# Fitting a nanobody to a charged and aromatic site on a deaminase-reductase protein

The site considered here, on a bifunctional deaminase-reductase domain-containing protein, posed a problem of mixed chemistry. Its helices, loops and strands placed aromatic and aliphatic side chains among acidic and basic ones. A binder had to cover the nonpolar surface without stripping water from charged groups that it could not then pair.

Variants of a nanobody were each built on the best design so far, called the incumbent, and compared with it. All structures and outcomes were computed predictions, and none was measured in the laboratory. Residues are numbered sequentially along each chain, not by an antibody scheme.

Target sequence: MTEVFVDMSMSLDGFIAGPNDGRENPLGEGGERLHEWVFDLASWREQQGLDGGTTNRDAEIVAESIERTGTHVMGRRMFDNDDGPWGDEPFEGHWGETPPFHGPVFVLTHHPREPLEMDGGTTFHFVTDGIETALERARTAAGDGDVRISGGADVVRQYVEAGLVDEIQIQLVPVLLGDGIRLFEHLDTEPIELERTRVVDSPDITHLRYSIVD

Starting nanobody: EVQLVESGGGLVQPGGSLTLSCAASGFLVSKMEMAWYRQAPGKKRELVAYIHKDGRTVYMDSVKGRFTISRDNAKNSVYLQMNSLRAEDTAVYYCAKARIGRGDFGYVVPVYWGQGTLVTVSS

Backbone model:
């Protein structure tokens, strides 16, 4: 059965991006630090079309997440840091000509746009009918794979609050950002119980995995 | 009009050193993510070194401890100091203006390339 999961790099103080994010700086001030732990990993490099890198437990966990993902769901802010109408020459996302997703990506937005086919196998589909419709389309397109709720924080919180997420994995980076975009802030639900299913500690990162109970 | 001009490549013996330079125009290197990539014959292009606008650096494992990326804001230039060179370091080296896009695990995106400079390590 297709699982719906979250996998986010996060500072110890709960941020997934720094302040003042925008199209020129999509991770905000200091947010790049949250992702630097992967740059030497062979599995990450392979996804990026790069040679070399380290094959270790961190690389295995990254490979596992990449390989299980059949489709992605993301918010408009993650796609282009905007929420308005698309305009005449719409931005094509933050990943250049060959995005690393290599499959269908469903972008939650209030403004319709034709599907955007990129080199390397990524196609962005723009969904205006809310989180349940986006997930239904993502499950159908995922085949034997799982659905990743890729971000940003608002979209993750909506899926969690709706009870539509099966698993949360946090890549806990040993840094305090001090400001920015918190992953979990002001959840409008009763407390949500988690069952810890894996902890892996390494020099550069702590990998935490939880199932959402019920 | 962004331009990146690499220089300093050439033929060097194993164990030797080279300094690659990248002169930038059309933007300030102090405000940007900058990177060096390389492409060896028959290989895919790979990220070698990355310098964040705040000065933090990242290196591929095989060059860590041997290569140093740096920049000189007054000259609007980026450098790659390459020491203890090996035959495996033979490649065309490219300077890039880069950024990190939001992805599942981050993604370094080269948004503009220089023309490259050839480094050949052989006896």

## The CDR loops against the target helices

With R56->F, R99->L and G106->R together, predicted binding came out far weaker than for the starting design. Binder R56, in CDR2, had formed a salt bridge with target E36. In CDR3, R99 had only grazed the target, while the backbone of G106 had hydrogen-bonded to target H35 and W44. The variant could not be placed reliably. A bulky arginine may not have fitted where glycine lay so close to the helices, but the loss could not be assigned to one edit.

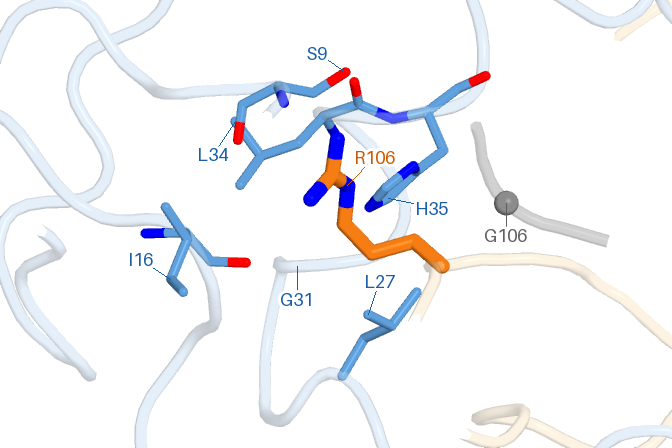
G106->R is shown on the earlier design's pose near target L27, L34 and H35, with the old side chain gray, the new one orange and target residues blue. Here and below, any dashes link polar atoms that lie close in one sampled model; the discussion ignores those that don't recur across predictions.

The V108->A variant was predicted to leave the nanobody less able to bind. In CDR3, V108 had rested against target F39 and W44, and with alanine no dependable pose emerged. The branched valine probably supplied nonpolar contact with these rings that a lone methyl group could not.

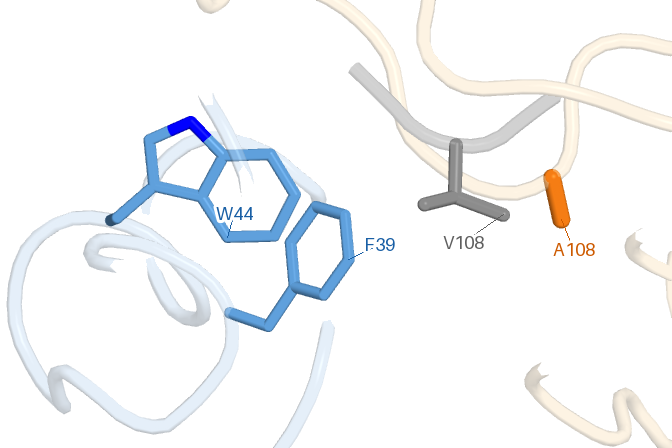
V108->A is shown beside target F39 and W44.

When H52->K, I100->E and G101->Q were assessed together, the modelled binder fell far short of the incumbent. Binder H52, in CDR2, had hydrogen-bonded to target E32. In CDR3, I100 had lain against target L27, E32 and F39, and G101 had made only glancing contact. The new arrangement was uncertain. A carboxylate between hydrophobic residues and another acid was a plausible liability, although the other edits could also have contributed.

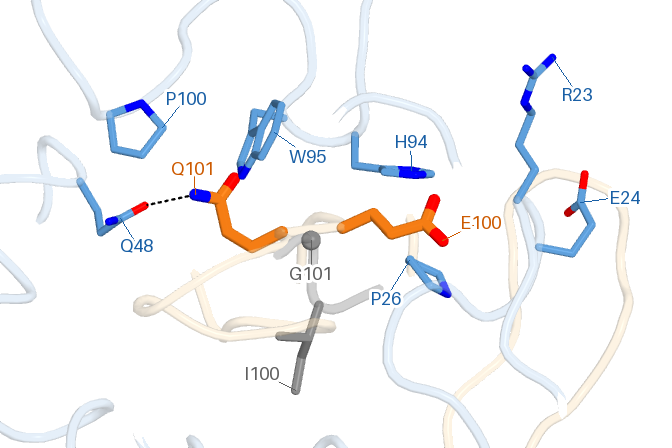
I100->E and G101->Q are shown with target R23, E24, P26, H94 and W95.

## Hydrogen bonds and charges around the site

Variant Y107->F was classed as preserving predicted affinity. This CDR3 tyrosine had contacted target Q48, W95 and P100 and hydrogen-bonded to the backbone of target T98. Phenylalanine kept the packing without the hydrogen bond, which suggested that the hydroxyl added little. The incumbent retained tyrosine.

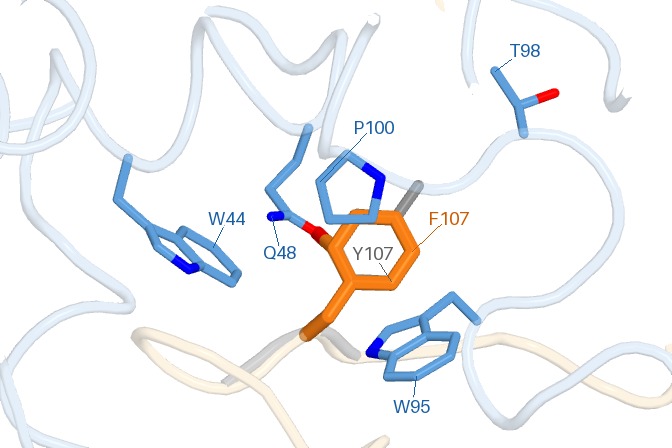
Y107->F is shown among target Q48, W95, T98 and P100.

With E33->L, computed binding came out about equal to the incumbent's. The CDR1 glutamate had sat near the like charge of target E32, and leucine made no persistent contact. Removing the apparent repulsion brought no clear benefit, perhaps because water already screened it, and the edit was not kept.

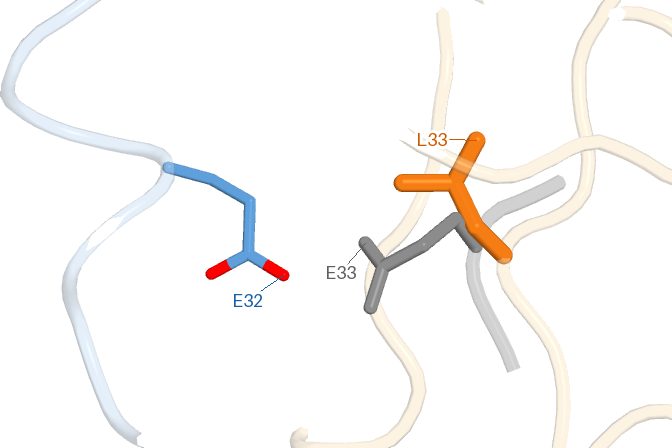
E33->L is shown near target E32.

The R56->Y variant was expected to leave the nanobody about as able to bind as before. Binder R56 had paired with target E36 but also lain against the positively charged target R33. Tyrosine simply packed against target E36. Losing an attraction and a repulsion together may have balanced out, and arginine stayed.

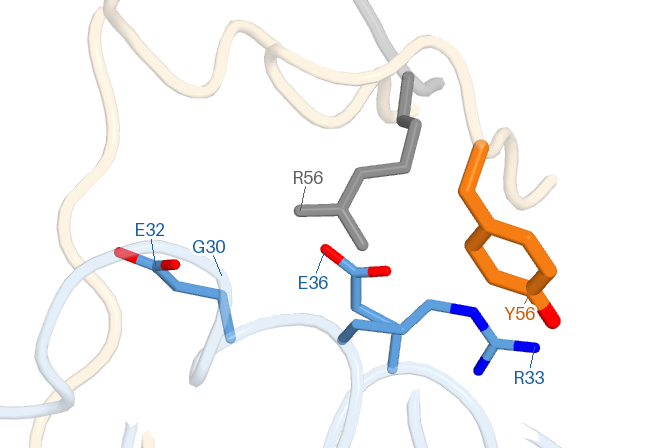
R56->Y is shown with target E32, R33 and E36.

## The middle of CDR3 and its CDR2 neighbours

Assessed as a pair, R102->Q and F105->L gave a binder predicted to underperform the incumbent by a wide margin. Binder R102 had formed a salt bridge with target D21, hydrogen-bonded to the backbone of target P26 and lain along target L27 and M78. Binder F105 had occupied a largely hydrophobic pocket including target W37, V38, V62 and I66. No trustworthy pose was obtained. Neutral glutamine could not have kept the salt bridge, a likely cost, but its effect was not separated from that of leucine.

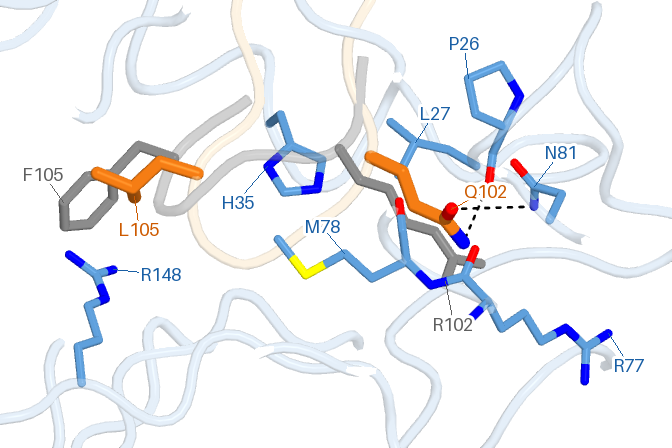
R102->Q and F105->L are shown with target P26, L27, H35, M78 and R148.

The variant combining H52->S, I100->W and F105->T was predicted to be strongly affinity-enhancing, and it became the incumbent. Like isoleucine, binder W100 touched target L27 and E32, but in place of target F39 it reached H35, E36, V38 and W44. Binder S52 gave up the hydrogen bond to target E32, and T105 made little contact where phenylalanine had filled the pocket. In the framework, binder K44 and R45 gained contacts with target D51, and binder L47 with target F39, while binder D104 lost some hydrogen bonding.

The broad indole ring was the likeliest source of the gain, since the other edited positions lost contacts, but no variant tested it alone.

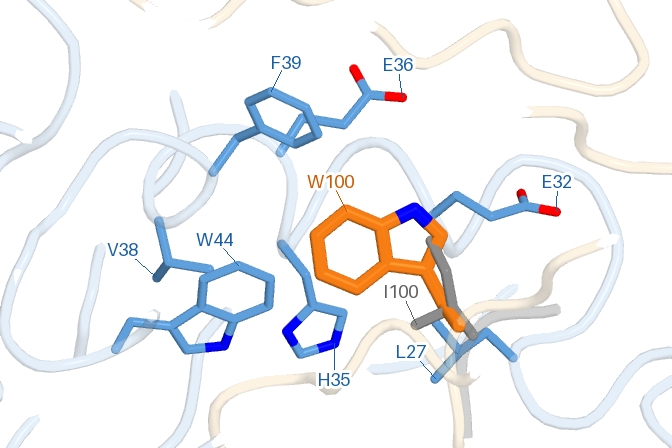
I100->W is shown against target L27, E32, H35, E36, V38, F39 and W44.

## The CDR3 tip and the target strands

With Y50->F, D104->E and Y107->I, modelled binding came out far weaker than for the new incumbent. Binder F50, in CDR2, still met target F39, and binder E104 preserved the salt bridge to target R148 and the hydrogen bond to target S150. Binder I107 kept target W95 and P100 but lost Q48. Framework contacts with target L50 and D51 also disappeared, and binder D54 approached the like charge of target E36. These wider changes may have mattered more than the modest local ones, and no single edit could be blamed.

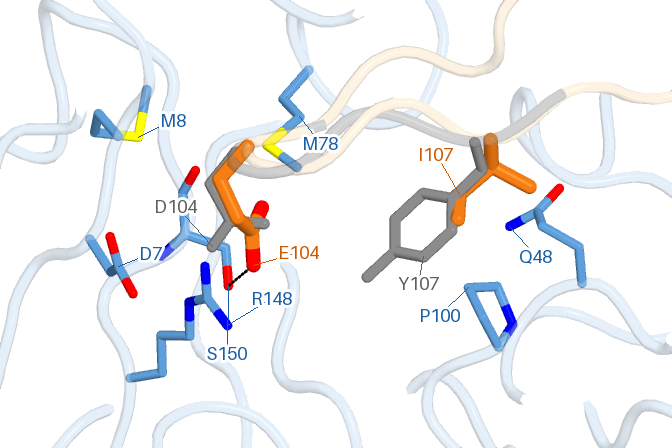
D104->E and Y107->I are shown with target D7, Q48, P100, R148 and S150.

The D104->T variant was predicted to leave the nanobody better able to bind, and it was carried forward. Aspartate had formed a salt bridge with target R148 and contacted target M8 and S150. Threonine replaced the salt bridge with a hydrogen bond and packed against target D7, M8 and S150, while binder W100 gained contact with target F39. A small neutral side chain may have been cheaper to bury near the acidic target D7, while still offering the arginine a polar partner.

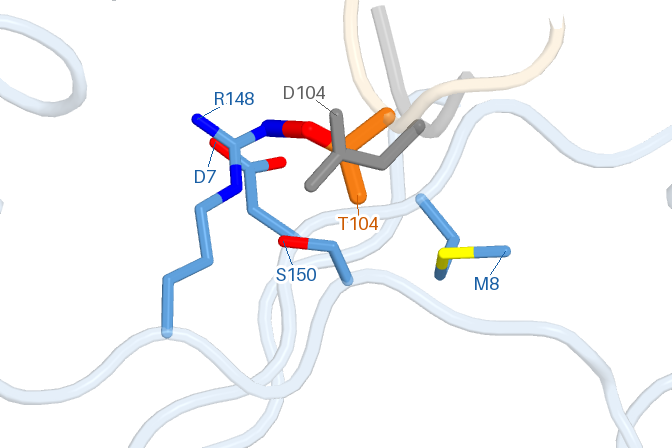
D104->T is shown with target D7, M8, R148 and S150.

When K53->H and G103->L were assessed, the binder did far worse than the incumbent in the prediction. Binder position 53, in CDR2, exchanged a hydrogen bond to target N25 for one to target E32. Binder G103 had only brushed target H35 and M78, whereas leucine lay against target P100 and F101. The pose shifted, and several framework contacts with target D51 and F39 were lost as others formed. The added bulk may have displaced the loop, though the histidine's share was unknown.

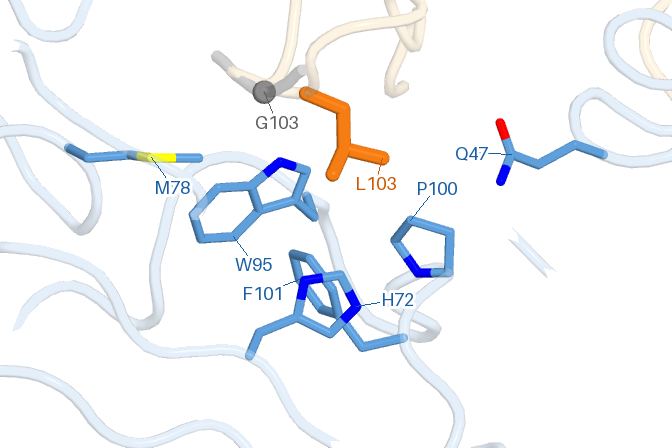
G103->L is shown among target M78, W95, P100 and F101.

Variant T105->H was classed as affinity-preserving in the model. Binder T105 had made a backbone hydrogen bond to target W44. Histidine kept it, added hydrogen bonds to target D7 and R148, and touched target W37 and V62. The richer contacts did not explain the level outcome, unless the cost of burying a polar ring offset them. Threonine was retained.

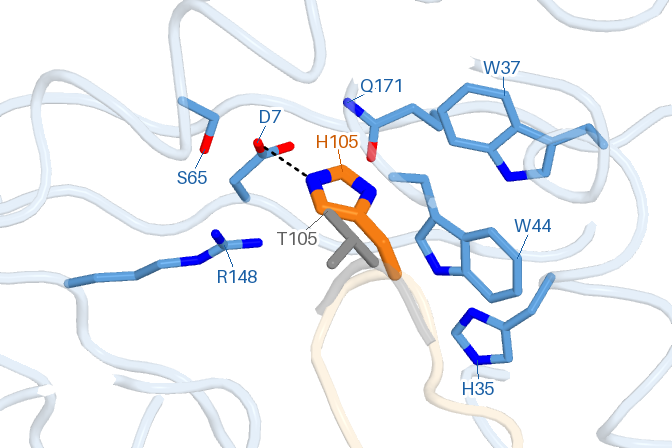
T105->H is shown with target D7, W37, W44 and R148.

## The CDR2 face, the hydrophobic pocket and the framework

With R56->E and Y59->D, predicted binding came out far weaker than for the incumbent. Binder R56 had by then formed salt bridges with target E32 and E36, while binder Y59 had scarcely touched target F39. The variant had no well-defined placement. Since neutral tyrosine had been tolerated at position 56 in the starting design, repulsion from the acidic helix seemed a better explanation than loss of arginine alone. The aspartate could have added to the penalty.

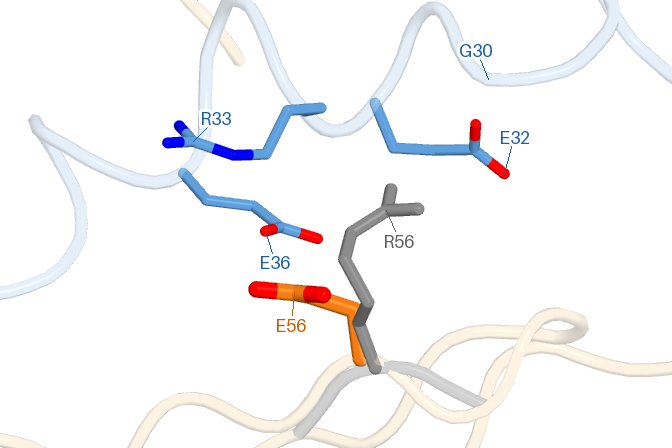
R56->E is shown facing target E32, R33 and E36.

The variant carrying K53->T and T105->F was expected to leave the nanobody better able to bind, and it became the incumbent. Binder T53 lost the hydrogen bond to target N25 and only skimmed target E32. Binder F105, the starting residue at that position, nestled against target W37, V38, V62, S65 and Q171, with a backbone hydrogen bond to target H35. Filling this pocket with a nonpolar ring plausibly drove the gain, in which case the earlier variant containing F105->T had improved despite that edit. A contribution from T53 could not be excluded.

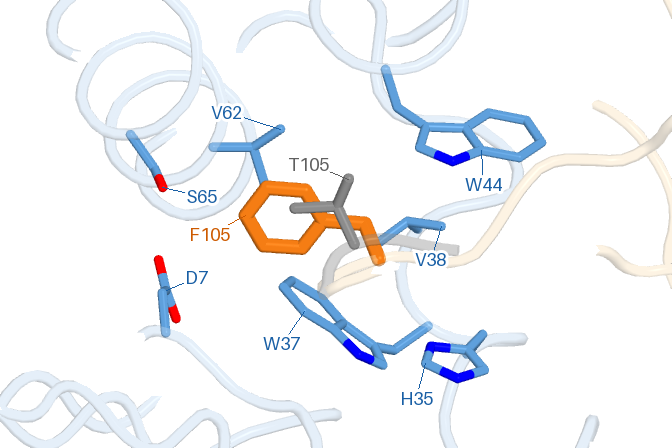
T105->F is shown among target H35, W37, V38, V62 and S65.

Assessed alone, Y50->F gave a binder predicted to underperform the incumbent, so tyrosine stayed. Either ring contacted target F39, and the local contacts therefore did not explain the loss. However, although CDR2 gained contacts with target E36, binder Y37 lost target L50, and binder K44 and R45 lost target D51. The same losses had accompanied the earlier variant containing Y50->F, suggesting that the hydroxyl indirectly helped to seat the framework.

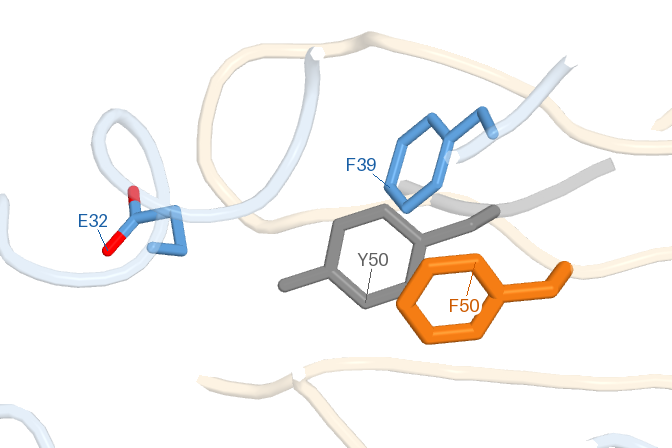
Y50->F is shown with target E32 and F39.

## The whole interface

The best design overall carried H52->S, K53->T, I100->W and D104->T, with phenylalanine again at position 105. It was predicted to bind far better than the start, and its interface was modelled with confidence.

Final nanobody: EVQLVESGGGLVQPGGSLTLSCAASGFLVSKMEMAWYRQAPGKKRELVAYISTDGRTVYMDSVKGRFTISRDNAKNSVYLQMNSLRAEDTAVYYCAKARWGRGTFGYVVPVYWGQGTLVTVSS

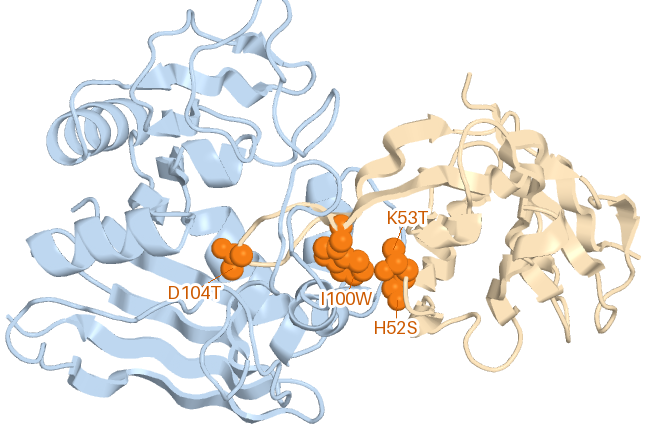
The final complex is shown with the target pale blue, the binder pale orange and the side chains that differ from the start as orange spheres.

The predictions favored an interface carried mainly by CDR3. In the binder, this meant large aromatic side chains at positions 100 and 105 against the target helices, and arginine at 102 to reach target D21, although these preferences rested on combined edits. Single edits supported neutral threonine over aspartate at binder position 104, valine over alanine at 108, and tyrosine over phenylalanine at 50. Binder position 107 accepted either tyrosine or phenylalanine, and positions 33 and 56 tolerated the neutral replacements tried.

On the less direct evidence of combined edits, the predictions disfavored acidic side chains at binder positions 56 and 100, opposite target E32 and E36, and bulky replacements for the CDR3 glycines at 101, 103 and 106. They also favored keeping the framework against target L50 and D51, since variants that gave up those contacts ranked lower even when they gained others.